Mutating a minibinder against a MarR-type protein

The target is a bacterial protein with a MarR-type helix-turn-helix domain, a fold common among transcriptional regulators. The site spans a helical surface and the neighboring strands and loop.

Target sequence: MSKNQLCLDEQLCFPIYAASNLIVKAYRPFLAPLGLTYPQYLVMLVLWEKKCVSVGDLGQILHLDSGTLTPLLKRMETSVLINRSRDPHDERRVLISLTDKGRDLSAEAENIPKELTKNIEFDNLSQLRDELKVLVNLLSERV

Starting binder, 64 residues: SDEAIIEAGDASNEAEYEYKKIFYKFERENGPGQAFPDEEEAISDAALKVYDDARQRFMDLLNQ

The two are predicted to dock like this:
Amino acid sequence: MSKNQLCLDEQLCFPIYAASNLIVKAYRPFLAPLGLTYPQYLVMLVLWEKKCVSVGDLGQILHLDSGTLTPLLKRMETSVLINRSRDPHDERRVLISLTDKGRDLSAEAENIPKELTKNIEFDNLSQLRDELKVLVNLLSERV
Amino acid sequence: SDEAIIEAGDASNEAEYEYKKIFYKFERENGPGQAFPDEEEAISDAALKVYDDARQRFMDLLNQ
């Protein structure tokens, strides 16, 4: 049992924080040639799968604050990676979709997940992912 | 210089703060993830441009 709860080695959440920072650094050599930051890459992953999403849904899927997400999307629009448009069925909603340039980047990105996983020798990586998803869901209920 | 980098970083942080203050005011009025009326969008975009320019200047100085 820990004798002192103020020791860094005993902190439950510090490994998550450290892993997040290190993963972002690990992505940089693969994403920089594509002109993407890590959050922009996550947006692209959603759009490559779903084609079109609302800004609201995108924020919920990625757990990104709207004040962070909106500038990021406008920069992606300026880079001609995405289109932002009003939903014809509800003009208060903003829809995000890929340009041809954004769609074509998927071919250049297709090996990135394999290259990242190849460098991580970790038993039961799928189980870790699933457990982390549960934690994310539990934490999001408290906001 | 180190002084120029520090000044640019501070300007970037200040511009971000002002942008988010404006953005969240309009978000409260219109709802999360919703489009702003055109006049609010223009005000928000102007603040974002100031922030983006300040951030780009800071990044440019870091890469020298």

All structures and binding outcomes here came from computation, and none was measured.

At the start, the binder's first helix laid Tyr19 against target Pro71, Phe23 against Ser66, Gly67 and Thr70, and Tyr24 against Asp65 and Gly67. Its loop reached target Arg86 and Arg92. On its second helix, Leu48 rested on Pro71 and Lys74, while Glu41 and Asp45 formed salt bridges with Lys74, and Asp52 with Arg75. Each variant was compared with the parent sequence, the best design up to that point.

The loop mutation Q34D gave a predicted gain. Gln34 had simply leaned on target Arg92. Asp34 nestled against Val55, Arg93 and Val94, hydrogen-bonded to the backbone of Gly56 and Val94, and paired its own backbone with that of Arg92. A short carboxylate suits exposed backbone amides, which probably anchored the loop. This became the parent sequence.

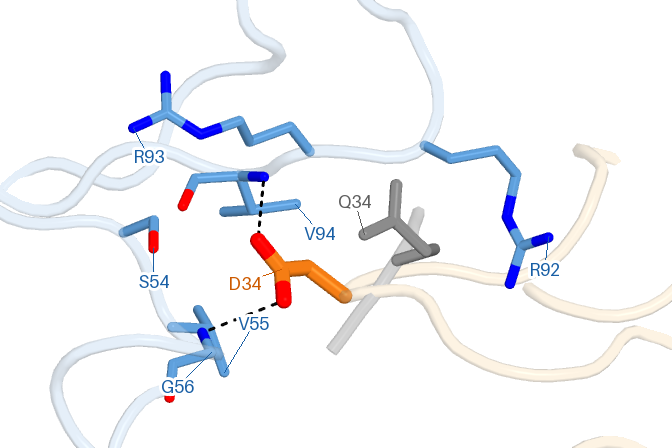
Q34D near target Val55, Gly56, Arg92 and Val94, with the old side chain gray, the new one orange and target residues blue. Dashes in these pictures mark polar contacts in a single prediction; the text follows the consensus of the predictions, so the two can differ.

G33R with L48F was expected to be a much weaker binder. Binder Gly33 had grazed target Arg92, and Leu48 had lain on Pro71 and Lys74. The variant could not be placed reliably, leaving no contacts to explain the result.

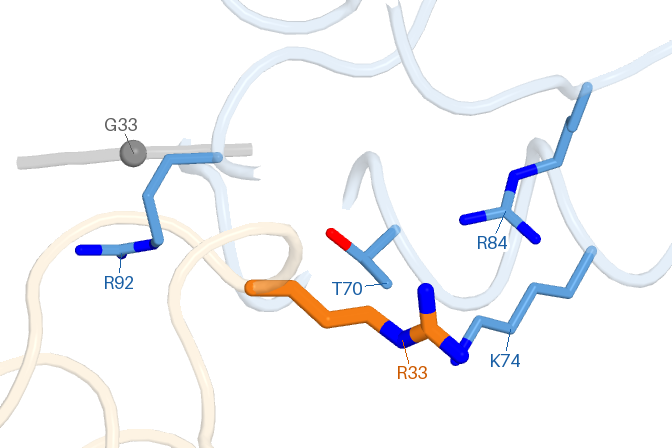
G33R, laid onto the earlier design's pose, near target Arg84 and Arg92.

Combining F23Y, Y24Q and A35D brought a large predicted loss, with no dependable binding mode. The mutations altered the aromatic pair covering target Asp65 to Gly67 and a loop residue bonded to Arg92, and their effects could not be separated.

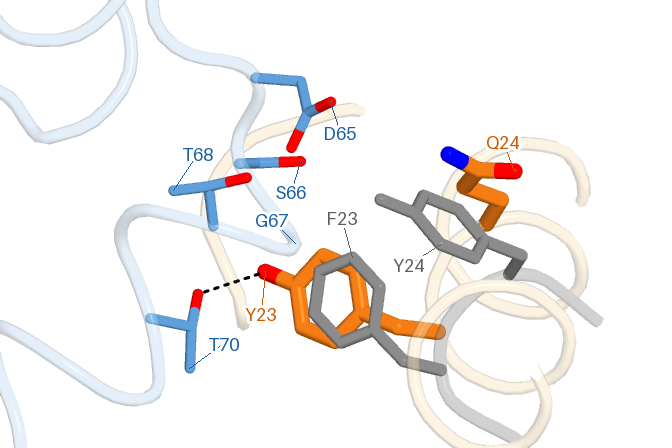
F23Y and Y24Q beside target Asp65, Ser66, Gly67 and Thr70.

F23M with D52G made a poorer predicted binder. Met23 kept target Ser66 but left Gly67 and Thr70, suggesting that a flexible chain covered this patch less well than a flat ring. Gly52 gave up the salt bridge to Arg75, and those to Lys74 disappeared too.

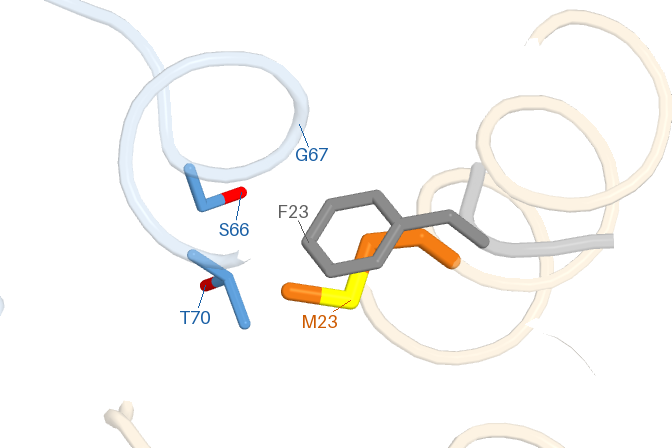
F23M beside target Ser66, Gly67 and Thr70.

L48F alone left predicted binding about the same. The ring extended leucine's contact with target Pro71 and Lys74 to Arg75, but binder Glu41 lost its salt bridge to Lys74, perhaps offsetting this. The mutation was not kept.

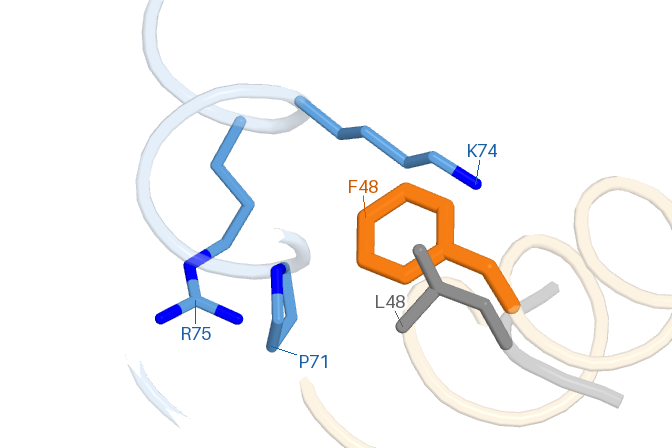
L48F beside target Pro71, Lys74 and Arg75.

D38F with L48M was a far poorer predicted binder, and its placement was uncertain. Binder Asp38 had paired with target Arg86, a salt bridge phenylalanine cannot make, though methionine in place of Leu48 may also have contributed.

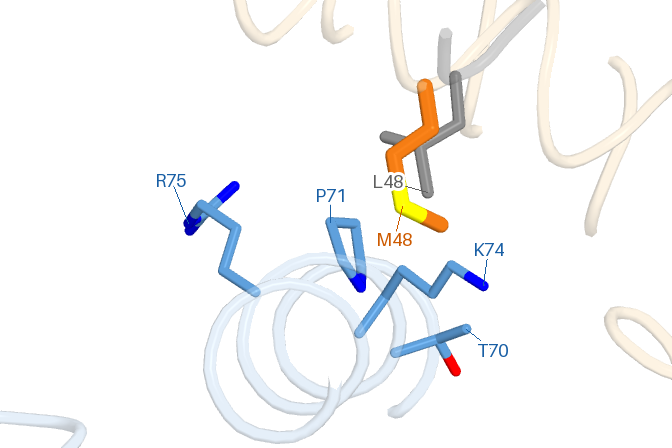
L48M near target Pro71, Lys74 and Arg75.

A large predicted loss followed A35Y, L48M and R55G. Met48 preserved leucine's contacts, and Gly55 withdrew from target Arg75. Tyr35 packed and hydrogen-bonded against Arg86, but binder Phe36 lost its backbone bond to that arginine and Asp34 its bond to Gly56. The bulky tyrosine may have unsettled the loop.

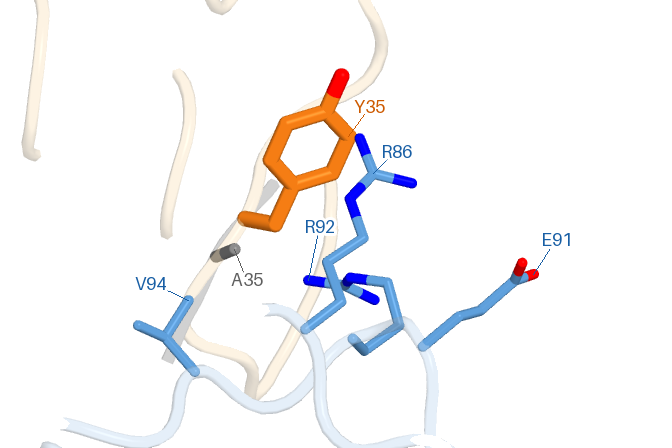
A35Y near target Arg86, Arg92 and Val94.

The variant carrying Y19A, F23Y and L48M was expected to bind much more weakly. No trustworthy complex emerged. Binder Tyr19 and Leu48 had both covered target Pro71, and Phe23 the patch beside it, so much of the nonpolar interface changed at once.

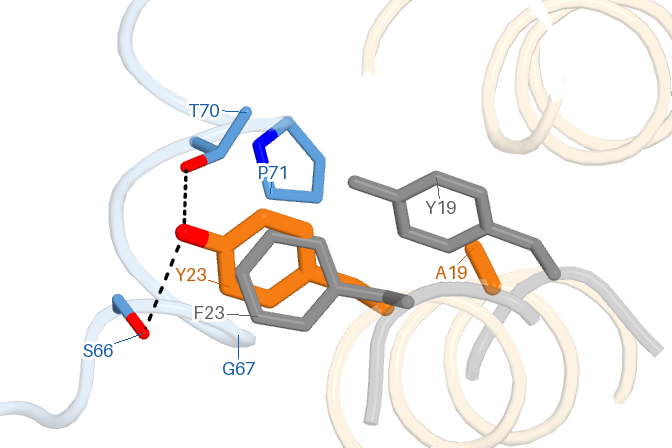
F23Y and Y19A near target Ser66, Gly67, Thr70 and Pro71.

F23Q with D45E produced a predicted loss. Like methionine, Gln23 held only target Ser66. Glu45 kept the negative charge yet scarcely reached Lys74, and Glu41 let go of that lysine as well, so charge alone seemed insufficient without the appropriate geometry.

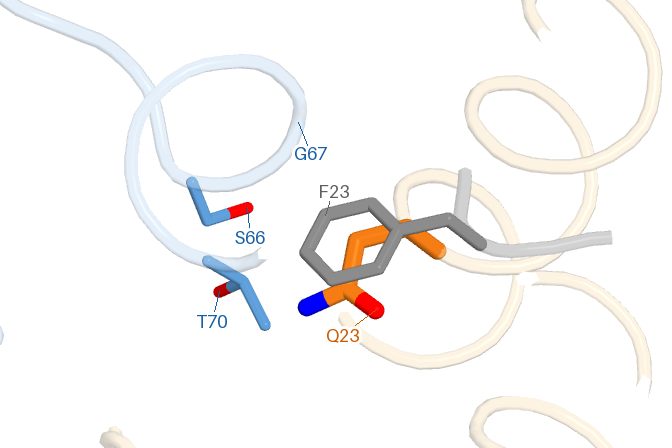
F23Q beside target Ser66, Gly67 and Thr70.

Together, E27R, Y51W and R55E made a better predicted binder. Tyr51 had only brushed target Arg75, whereas the broader Trp51 packed on it and on Pro71. Glu55 made no lasting contact but removed a positive charge from beside Arg75. Arg27 gave up glutamate's hydrogen bond to Ser66. Added packing and reduced repulsion were plausible causes, though neither was isolated. All three entered the parent sequence.

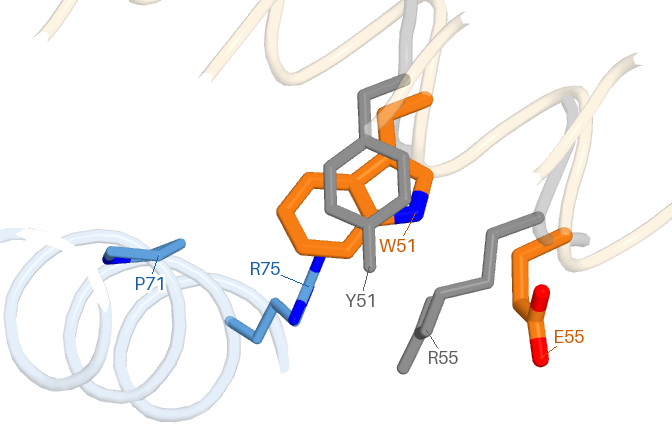
Y51W and R55E near target Pro71 and Arg75.

F36H was expected to be a far weaker binder. Phe36 had hydrogen-bonded to target Arg86 through its backbone, while His36 hardly met it, and new contacts between binder Ala35 and Arg92 did not compensate. The phenyl ring may have held the loop's backbone in position.

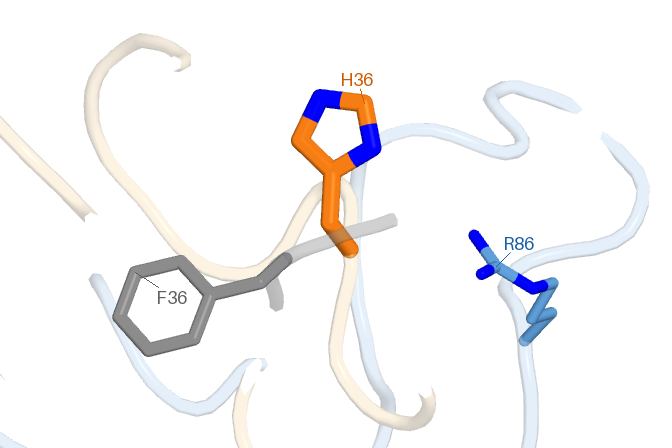
F36H beside target Arg86.

With F23W came a predicted loss. Tryptophan still covered target Ser66, Gly67 and Thr70, but binder Lys20 no longer packed on Gly67, nor Tyr24 on Asp65. The larger ring may have pushed its neighbors away.

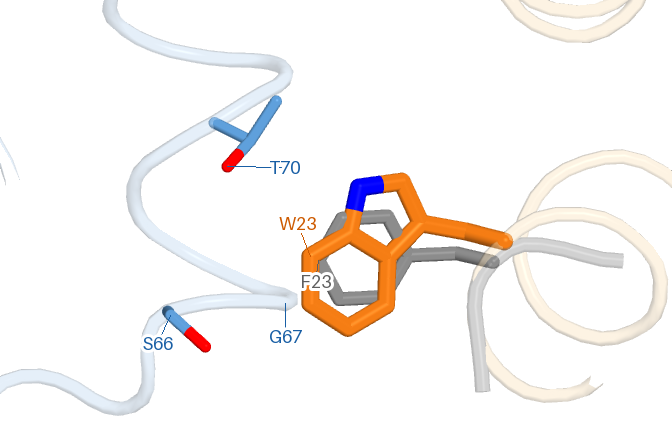
F23W beside target Ser66, Gly67 and Thr70.

G33Y, A35Q and W51Y yielded a much poorer predicted binder. Tyr33 found new contacts around target Val55, Gly56 and Ser66, and Gln35 settled on Arg86 and Val94. However, binder Asp34 slipped off Val55, and Tyr51 surrendered tryptophan's packing on Pro71 and Arg75. The new loop contacts apparently did not make up for the displaced ones.

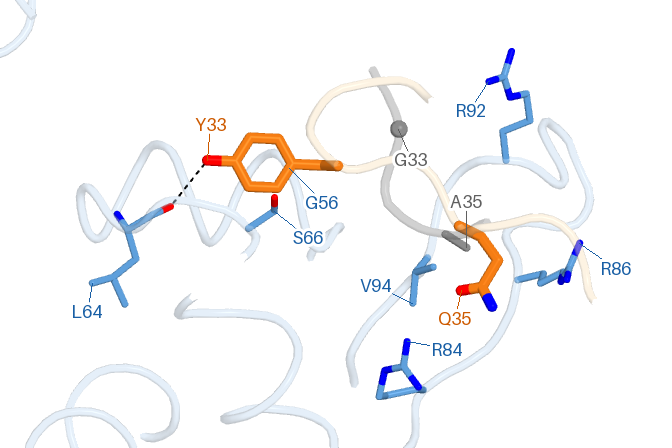
G33Y and A35Q near target Gly56, Ser66, Arg86 and Val94.

F23H with D34Y was expected to be a weaker binder. His23 retained phenylalanine's packing and added hydrogen bonds to target Ser66 and Gly67. Tyr34 lay on Arg92 and Arg93 but lacked aspartate's bonds to Gly56, Arg92 and Val94, which seemed the likelier cause.

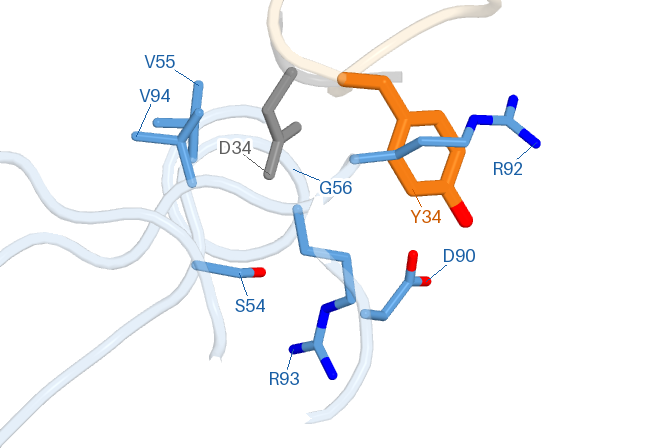
D34Y near target Gly56, Arg92, Arg93 and Val94.

G33R and L48F, applied to the current parent sequence, gave a predicted gain. Arg33 packed on target Arg92 despite the like charge of nearby Arg86, and Phe48 added contact with Arg75. Binder Arg27 now formed a salt bridge with Asp65 and a hydrogen bond to Ser66. This pair had fared far worse before Arg27, Trp51 and Glu55 were present, so its value appeared to depend on them. Both mutations were carried forward.

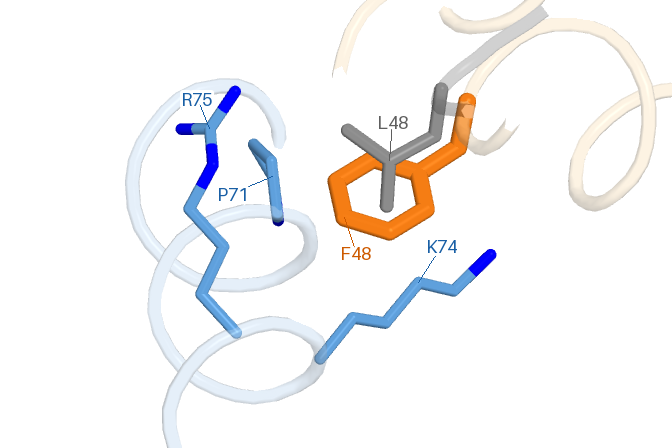
L48F against target Pro71, Lys74 and Arg75.

R33E, F48Y and E55P led to a large predicted loss, without a credible docked structure. They reversed a charge beside target Arg92, added a hydroxyl to the ring on Pro71, and put proline, a helix breaker, into the binder's second helix. Any could have been responsible.

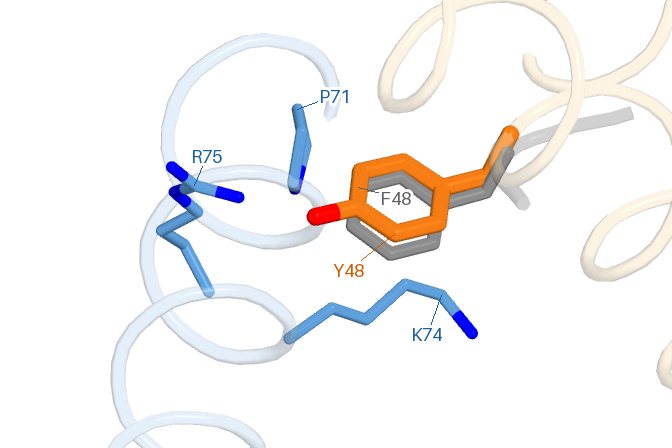
F48Y near target Pro71, Lys74 and Arg75.

K21Y with the reversions R33G and F48L was a poorer predicted binder. Binder position 21 had no stable target contact either way. Gly33 lost the packing on target Arg92, Leu48 fell short of Arg75, and Arg27 released Asp65 and Ser66, supporting the value of the reverted pair.

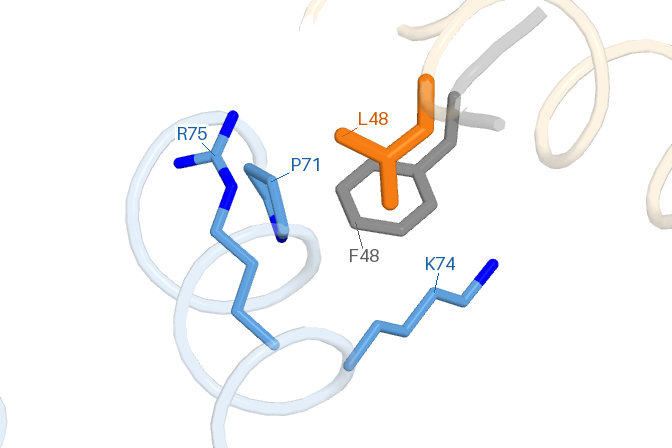
F48L beside target Pro71, Lys74 and Arg75.

D34L with D52S was expected to be a much weaker binder. Leu34 touched target Val55 and Ser66 and kept the backbone pairing with Arg92, but lost the bonds to Gly56 and Val94. Ser52 abandoned Arg75, and binder Glu41 lost Lys74. Removing either carboxylate could have been costly.

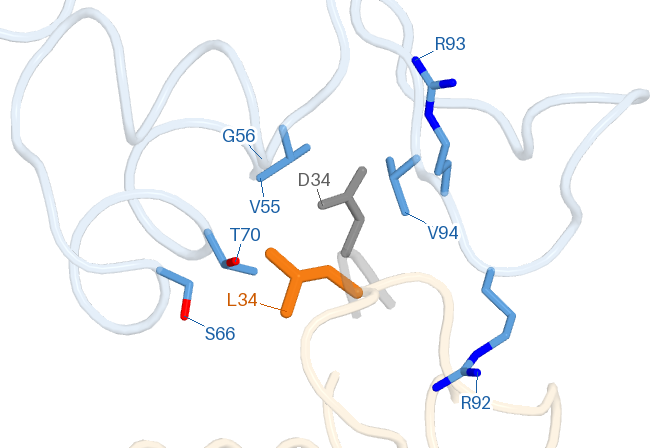
D34L near target Val55, Gly56, Arg92 and Val94.

The best design carried E27R, G33R, Q34D, L48F, Y51W and R55E. It was a far better predicted binder than the start, with a confidently modelled interface.

Final sequence: SDEAIIEAGDASNEAEYEYKKIFYKFRRENGPRDAFPDEEEAISDAAFKVWDDAEQRFMDLLNQ

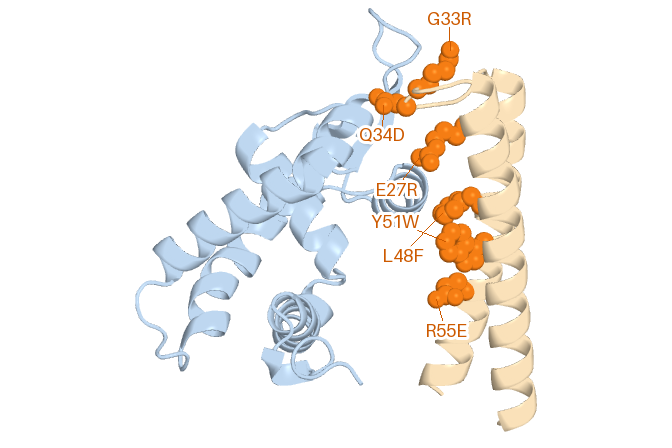
The final complex, with the target pale blue, the binder pale orange and side chains that differ from the start as orange spheres.

For this target, the predictions favored a short acidic residue at binder position 34, bonded to the backbone of target Gly56 and Val94, with Phe36 retained nearby. They favored aromatics along the helical surface: Phe23 on Ser66, Gly67 and Thr70, Tyr24 by Asp65, and Tyr19, Phe48 and Trp51 around Pro71. Binder Asp38, Glu41, Asp45 and Asp52 answered the positive charges of Arg86, Lys74 and Arg75. Arg33 and Phe48 were favored as a pair, once Arg27, Trp51 and Glu55 were in place.

The predictions disfavored tryptophan at position 23 and histidine at 36. On the less certain evidence of combined mutations, they also argued against flexible chains at 23, larger residues at 35, and removing the acids at 34, 38 or 52.